Side-chain replacements in a minibinder against an AraC effector-binding domain

The target was an AraC effector-binding domain-containing protein from Actinomycetes.

Target sequence: MSYEVTEVDLPERPAAVVRGHVAHDGIPAFLGGAFSAVIAAVGPRGLGPAGPAFARYRVADDGGWDIEAGFSLLAPLVGGDGEVEATTLPAGLAARTLHVGDYGMLGEAYAAVTAWLSEHDLAAAGEPWECYLDGPEVETPRTEVFFPCRPR

Starting binder sequence: MTASEQLRRDVTAIGLAIMFWGDKETIEEALKALKETYDGLDDDNKKEMREIIEERRDKVKNPSKKKFFELMLEAINQ

Computed backbone of the complex, before any changes:
């Protein structure tokens, strides 16, 4: 699959997430629980969701994953709500690409972005995140990948 | 963002929560969140949310995924 990678300048955005640490095979269940919890917290408050569901991933030292999963908001969540925490999606320069198809093939999108950064003399500047643009009704779902970056 | 765009985003979010989560208790929590959102809508937005869910249910060919939307409709009909 060929990926078109673009450079974007993002605003800082208020967000609400659930954070967790899971093995690779635990990721889907974690995301489902996190998205459900954030919706329940922010919907009654009129805070959103303001954007698509997202997940930010960091490979942990034990080979598992540290994940923040949730939604950007219309306005900041003041305080927390149980396991739901206020945070922000970072402002600044990012590489963006669109993956169409099976979530299991997202590694190819990440590989394409990292090669593109190297080719354009840009360095990684933070943890990437995925935005899930489509629901289960879509056979070949769209997933945006954002990879914070800076000039080398 | 328009009210219609927000309703579509809400249905997508619940659908993803159900699809990623296979556990009955977690699905029930997602459906409860949908019901709470629905109950807070005015009559026009309630009608539109129902229409969005019905349209997506009718579009889906996979029976397991179609069931997600059937569960959503059951939840808002309570």
């Amino acid at each position: 699959m060929s990926y078109e990678v673009t450079e974007v300048d993002l605003p800082e955005r208020p967000a609400a997430v659930v954070r967790g640490h899971v093995a690779h095979d635990g990721i889907p269940a974690f995301l489902g629980g996190a998205f459900s919890a954030v919706i329940a917290a922010v919907g009654p408050r009129g805070l959103g969701p303001a954007g698509p569901a997202f997940a930010r991933y960091r490979v942990a030292d034990d080979g598992g994953w540290d994940i923040e999963a949730g939604f950007s908001l219309l306005a900041p969540l003041v305080g927390g709500d149980g396991e739901v925490e206020a945070t922000t999606l970072p402002a600044g320069l990012a590489a963006r690409t669109l993956h169409v198809g099976d979530y299991g093939m997202l590694g190819e999108a990440y590989a394409a972005v990292t090669a593109w950064l190297s080719e354009h003399d840009l360095a990684a500047a933070g943890e990437p995140w995925e935005c899930y643009l489509d629901g289960p009704e879509v056979e070949t779902p769209r997933t945006e990948v954002f990879f914070p970056c800076r000039p080398r | 963002m328009t009210a219609s765009e927000q309703l579509r985003r809400d249905v997508t979010a619940i659908g993803l929560a159900i699809m990623f989560w296979g556990d009955k208790e977690t699905i029930e929590e997602a459906l409860k969140a949908l019901k709470e959102t629905y109950d807070g809508l005015d009559d026009d937005n309630k009608k539109e949310m129902r229409e969005i869910i019905e349209e997506r249910r009718d579009k889906v060919k996979n029976p397991s995924k179609k069931k997600f939307f059937e569960l959503m409709l059951e939840a808002i009909n309570q």

All structures and changes in binding were predicted by a computational model, not measured.

The first mutant made the replacements I14Y and L16W in the binder's first helix, and it underperformed the starting design in silico by a wide margin. Ile14 had rested against target Ile39, and Leu16 against target Gly135. With aromatic rings at both positions, the binder could not be placed reliably. A contact with glycine lies close to the target's backbone, so there may have been little room for added bulk.

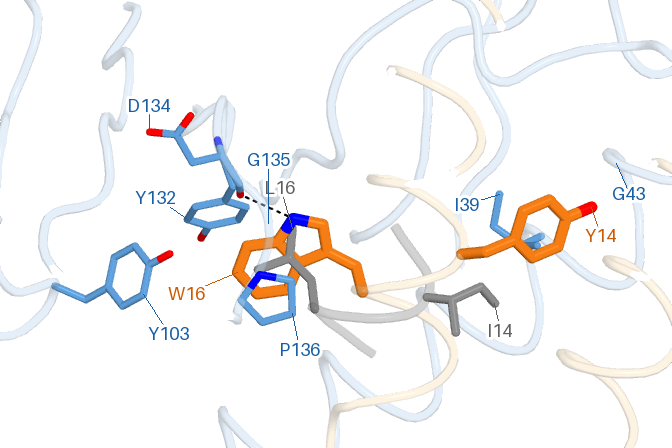
Binder L16W and I14Y near target Ile39 and Gly135, with old side chains in gray, new ones in orange and target residues in blue. Only one of the repeated predictions is pictured each time, with dashes for its possible hydrogen bonds; the text goes by what most predictions agree on, which may be fewer bonds.

R9Y with A17T, also in the first helix, underperformed badly. Binder Arg9 had lain along the target loop of Pro49, Ala50 and Gly51, while binder Ala17 met target Phe35 and Ser36. No dependable complex was predicted. Alanine lets helices approach closely, and threonine's branch may have obstructed that fit, though the tyrosine could also have been responsible.

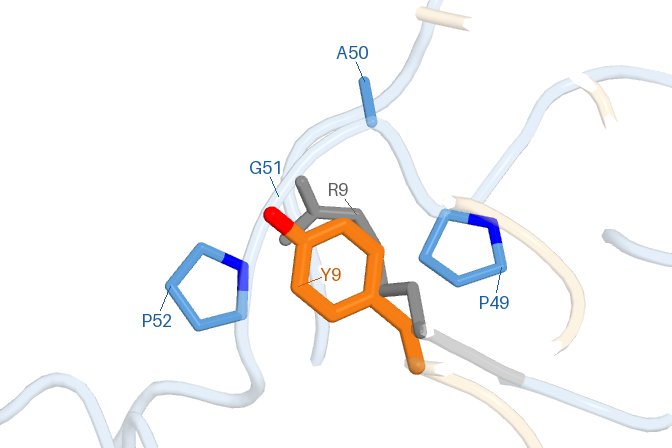
Binder R9Y beside target Pro49, Ala50, Gly51 and Pro52.

Pairing A17I with R56P also gave a mutant that fell far short in silico. In the starting binder, Arg56 of the third helix formed a salt bridge with target Glu137. Proline cannot supply that charge and tends to break helices, while isoleucine needs much more room than alanine against target Phe35 and Ser36. Either could explain the result, but the new contacts were too uncertain to read.

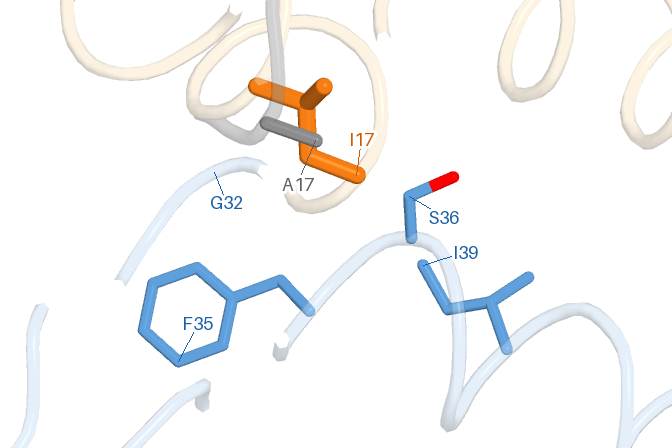
Binder A17I with target Gly32, Phe35, Ser36 and Ile39.

The next mutant, R9E with F20H, greatly underperformed the starting design. Binder Phe20 had occupied a hydrophobic patch formed by target Pro28, Leu31, Phe35 and Tyr103. The mutant had no trustworthy binding geometry. Histidine's smaller, more polar ring probably suited that patch less well, and glutamate at binder position 9 offered a charge to a largely nonpolar loop.

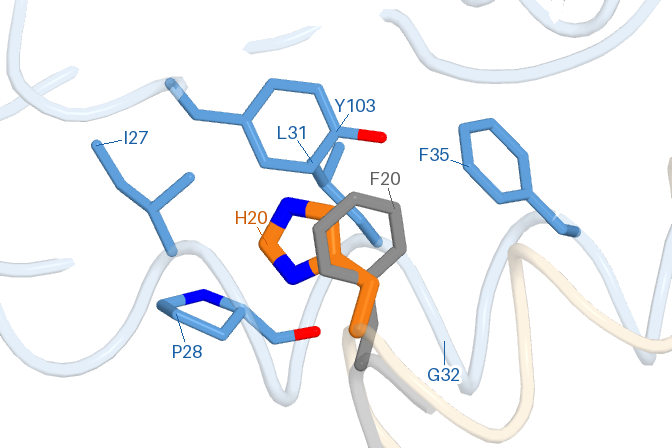
Binder F20H, laid onto the earlier design's pose, among target Pro28, Leu31, Phe35 and Tyr103.

L16I, F20W and R56H together underperformed heavily in silico. They altered the binder's contacts with target Gly135, the hydrophobic patch and Glu137, respectively, and left its placement unresolved. Tryptophan is bulkier than phenylalanine, and histidine is shorter than arginine and mostly uncharged, so both crowding and a lost salt bridge were plausible causes.

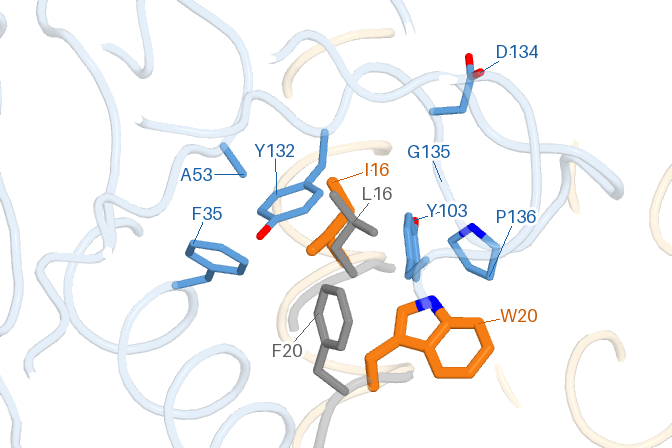
Binder F20W and L16I, laid onto the earlier design's pose, near target Phe35, Tyr103 and Gly135.

When L16I was combined with F69N, the mutant again ranked far below the starting design. Phe69, in the binder's fourth helix, had covered target Pro136 and Glu137, and a small polar asparagine would be unlikely to replace its broad face. No convincing complex emerged. Since isoleucine at binder position 16 had accompanied other replacements both times, its own effect remained unknown.

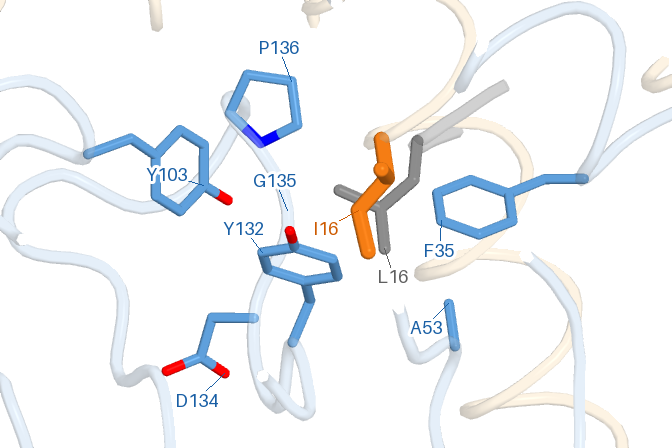
Binder L16I near target Tyr132, Asp134, Gly135 and Pro136.

A mutant carrying R9I, E29R and F68I strongly outperformed the starting design in silico. In the binder's second helix, Glu29 had only grazed target Ser36. Arg29 formed hydrogen bonds to target Ser36 and the backbone of Gly33, lay along Ser36, Ala37 and Ala40, and made a salt bridge with Glu83. Binder Ile9 kept contact with target Pro49 and Gly51, and binder Ile68 stayed on target Pro136, although binder Ala30 lost a backbone hydrogen bond to target Ser36.

Arginine's long stem and charged tip offered the likeliest explanation, serving both a helix surface and a nearby acid, but no variant isolated it. All three replacements were carried forward in the best design so far.

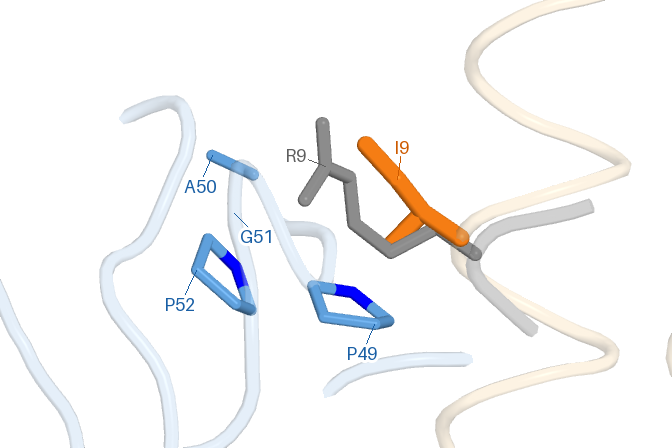
Binder R9I beside the target loop from Pro49 to Pro52.

On that background, I14V, G15N and F69V underperformed by a large margin. Binder Val14 still met target Ile39, and binder Asn15 gained a hydrogen bond to target Glu137. However, Val69 made no lasting contact where the binder's phenylalanine had covered target Pro136 and Glu137, and binder Ile68 and Arg56 also lost their packing against those residues. Contacts gained elsewhere apparently did not compensate for a looser fit around this loop.

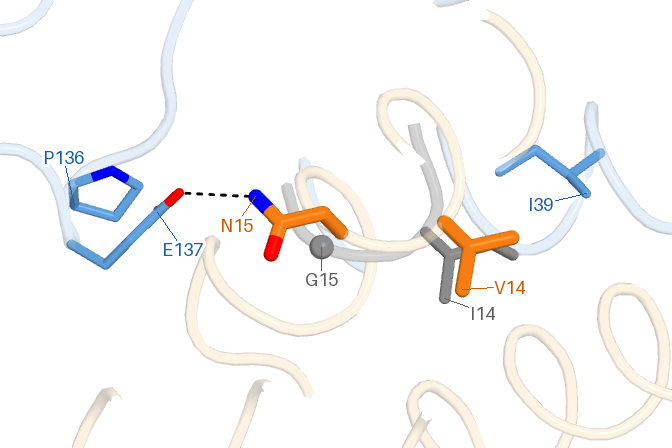
Binder I14V and G15N with target Ile39, Pro136 and Glu137.

Q6R with R56Q markedly underperformed the best design so far. Binder Gln6 had formed a hydrogen bond to the backbone of target Pro49, whereas arginine merely brushed target Leu74. Binder Gln56 still touched target Glu137 but could not form the salt bridge, and binder Thr26 lost a backbone hydrogen bond to target Ser36. The loss of these polar links probably contributed to the decline.

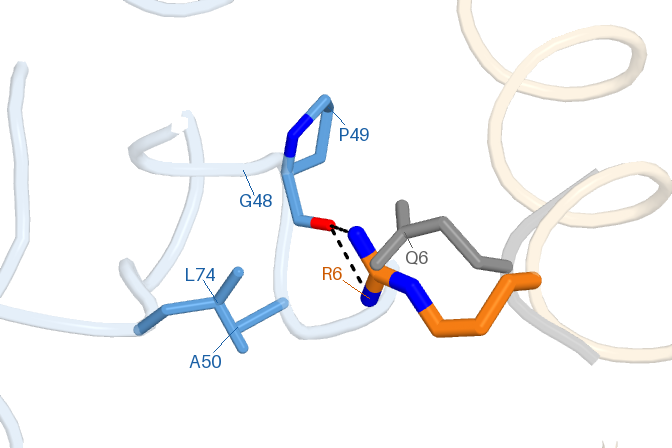
Binder Q6R near target Gly48, Pro49, Ala50 and Leu74.

The combination of Q6F and A30I fared far worse in silico than the best design so far, and its position on the target was uncertain. Phenylalanine's side chain cannot donate the hydrogen bond that glutamine made to target Pro49. Binder Ala30 had only lightly touched target Ser36, but a light contact need not mean spare room, and isoleucine may have pushed the helices apart.

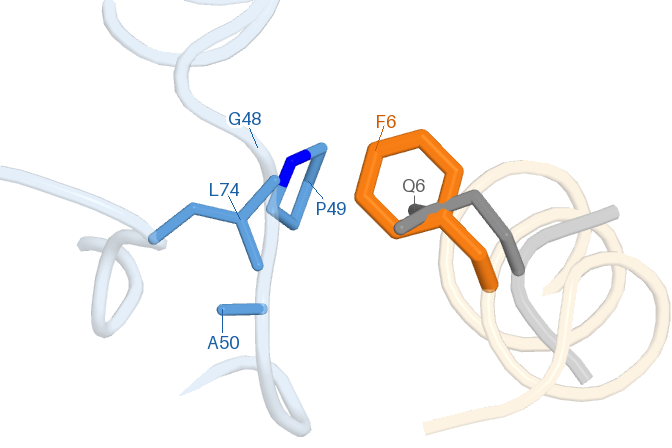
Binder Q6F with target Gly48, Pro49, Ala50 and Leu74.

L16A with F20W underperformed severely. This pair shortened the binder side chain on target Gly135 and enlarged the one on target Leu31, Phe35 and Tyr103. The two binder positions lie about a helical turn apart, yet shrinking one evidently did not offset enlarging the other. Without a credible predicted complex, the contacts could not show why.

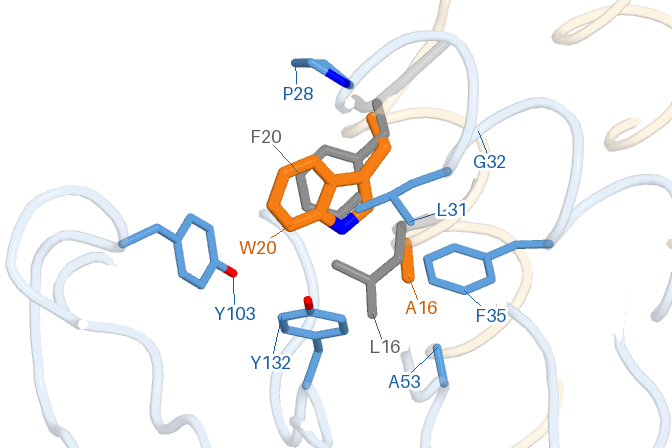
Binder F20W and L16A among target Leu31, Phe35, Tyr103 and Tyr132.

Next came T12K with F69I, which substantially underperformed in silico. Binder Thr12 had sat against target Asp134, and binder Phe69 against target Pro136 and Glu137. Lysine might seem a natural partner for aspartate, but no reliable arrangement was found to support that pairing. Its length, or the removal of the aromatic ring at position 69, may have outweighed any attraction.

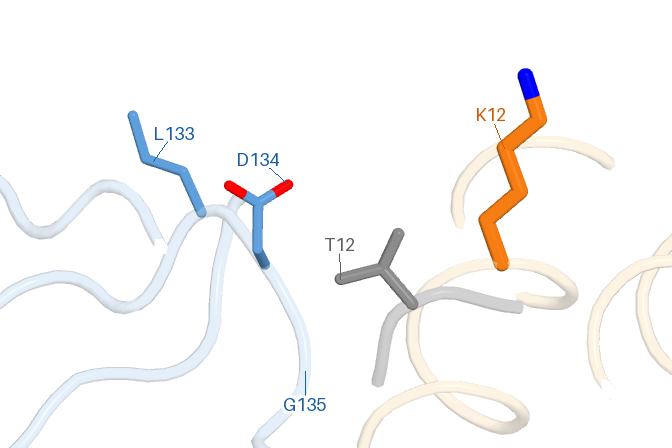
Binder T12K beside target Leu133, Asp134 and Gly135.

With T37I and K65R, the binder outperformed the best design so far. Thr37, in its second helix, had made no consistent contact, whereas isoleucine reached target Gly43 and Pro44, and neighboring binder Glu36 also settled against that proline. In the fourth helix, Arg65 preserved lysine's contact with target Pro136 and added hydrogen bonds to the backbones of target Pro136 and Val138. Both the added nonpolar surface and arginine's branched hydrogen-bonding tip may have helped, and both replacements were kept.

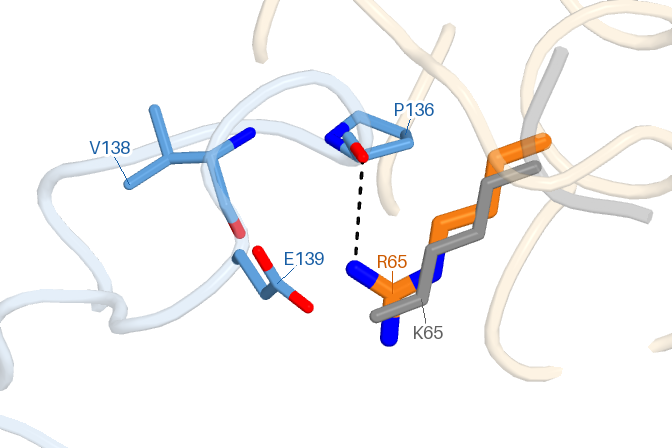
Binder K65R with target Pro136, Val138 and Glu139.

I9F with R56Y underperformed this updated design by a wide margin. Binder Phe9 spread across the target loop from Pro49 to Pro52, binder Thr12 gained a hydrogen bond to target Glu137, and binder Leu16 reached target Tyr132. Binder Tyr56 remained against target Glu137, but the salt bridge was gone. Such a result despite the new contacts suggested that the charge pair mattered more than extra packing.

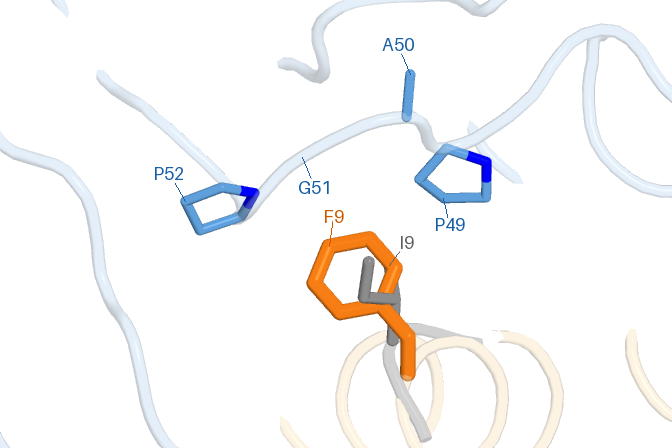
Binder I9F alongside target Pro49, Ala50, Gly51 and Pro52.

The mutant with F20W, R56E and R65I underperformed sharply in silico. Binder Trp20 fitted the hydrophobic patch this time and additionally touched target Pro28 and Tyr132, so tryptophan was not simply too large to enter. However, binder Glu56 lost contact with target Glu137, whose charge it now shared, and binder Ile65 gave up the backbone hydrogen bonds to target Pro136 and Val138. Losses along this acidic loop seemed the likelier cause.

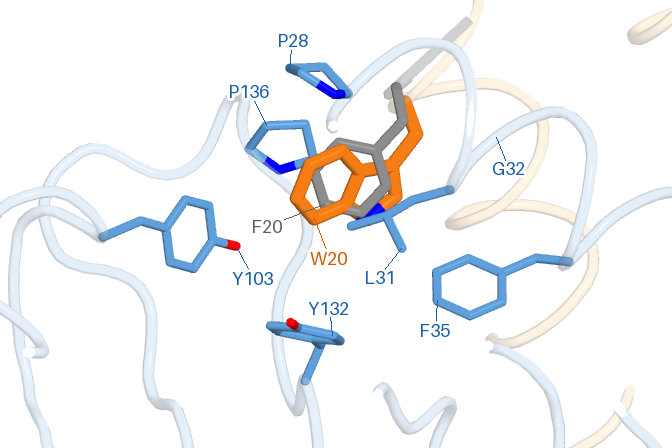
Binder F20W among target Pro28, Leu31, Phe35, Tyr103 and Tyr132.

I14V together with W21S outperformed the best design so far in silico. Valine retained isoleucine's contact with target Ile39. In the loop after the binder's first helix, Trp21 had only skimmed target Ala29 and Gly32, and serine just grazed the glycine. The contacts did not explain the gain, although shedding a large, little-used hydrophobic ring may have helped. Both replacements were carried forward, including the valine that had earlier been part of a much poorer mutant.

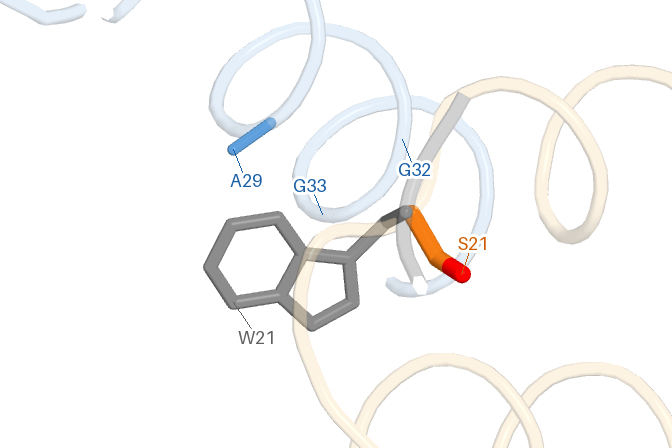
Binder W21S near target Ala29, Gly32 and Gly33.

S21N with F69L roughly matched the best design so far and was not retained. Binder Asn21 lay against target Ala29 and Gly32 and formed a hydrogen bond to the alanine's backbone. Meanwhile, binder Leu69 lost the contacts with target Pro136 and Glu137, and binder Thr26 and Ala30 lost the backbone hydrogen bonds they had been making to target Ser36. Gains and losses may have canceled, and losing binder Phe69 did not always bring a large penalty.

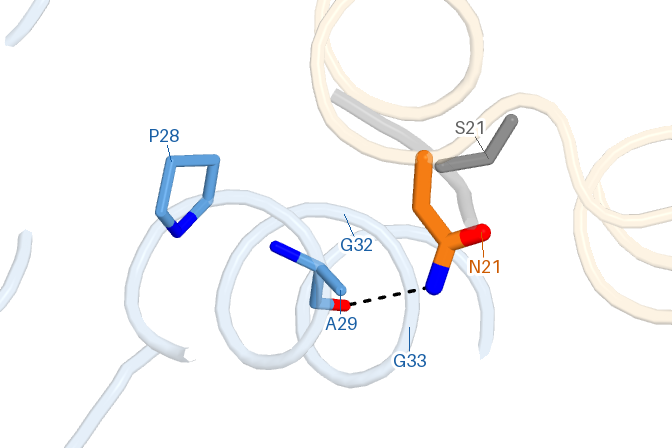
Binder S21N beside target Pro28, Ala29, Gly32 and Gly33.

Combining G15Q, A17L and F69Y produced a mutant that greatly underperformed in silico and had no well-defined place on the target. Binder Gly15 had made only glancing contact with target Pro136, binder Ala17 had fitted against target Phe35 and Ser36, and binder Phe69 had covered target Pro136 and Glu137. Every replacement added bulk. Crowding at position 17 would agree with the threonine and isoleucine mutants, though none tested that position alone.

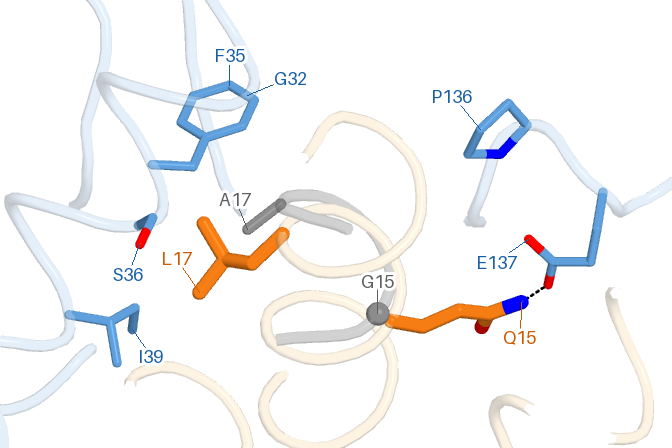
Binder A17L and G15Q with target Phe35, Ser36, Pro136 and Glu137.

M19Y with V60R performed about level with the best design so far and was not adopted. Binder Tyr19 touched target Pro136 as methionine had. In a binder loop, Arg60 kept valine's contact with target Glu137, reached target Glu139 and formed a hydrogen bond to the backbone of target Pro136. Binder Arg65, however, lost its hydrogen bond to target Val138, so a further arginine here may mostly have redistributed the interactions.

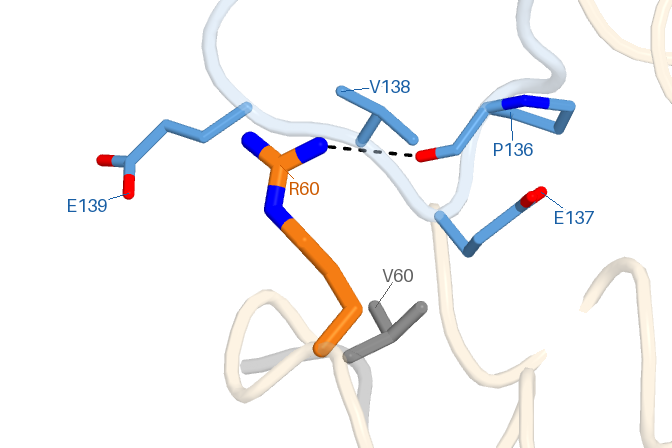
Binder V60R near target Pro136, Glu137, Val138 and Glu139.

The best design overall carried R9I, I14V, W21S, E29R, T37I, K65R and F68I. It far outperformed the starting design in silico, and its interface was predicted with confidence.

Final binder sequence: MTASEQLRIDVTAVGLAIMFSGDKETIERALKALKEIYDGLDDDNKKEMREIIEERRDKVKNPSRKKIFELMLEAINQ

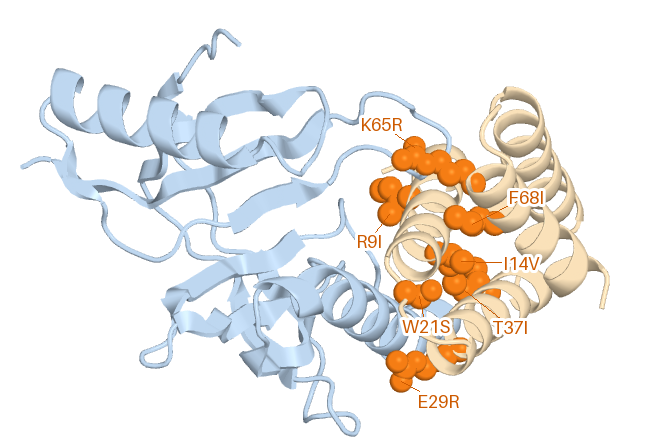
The whole final complex, with the target in pale blue, the binder in pale orange and side chains that differ from the start as orange spheres.

Against this target, the predictions favored a first binder helix with compact nonpolar side chains, Ala13, Val14 and Ala17, facing target Phe35, Ser36 and Ile39. On the same helix, Phe20 filled the hydrophobic patch, Leu16 covered target Gly135, and Gln6 and Ile9 supplied a hydrogen bond and packing at target Pro49. On the second helix, the favored design used a long, positive Arg29 to reach target Ser36 and Glu83, a small Ala30, and a hydrophobic Ile37 at target Pro44. The target loop from Pro136 to Val138 was best served by binder Arg56 for the salt bridge, Arg65 for backbone hydrogen bonds, and Ile68 and Phe69 for nonpolar cover.

The predictions disfavored mutants that enlarged binder Ala17, removed the positive charge at position 56, or replaced Gln6, Leu16 or Phe20. Because every replacement came with others, these preferences were inferences from combinations. Added contacts tended to accompany better predicted binding when the existing salt bridge and the close fit between helices were preserved.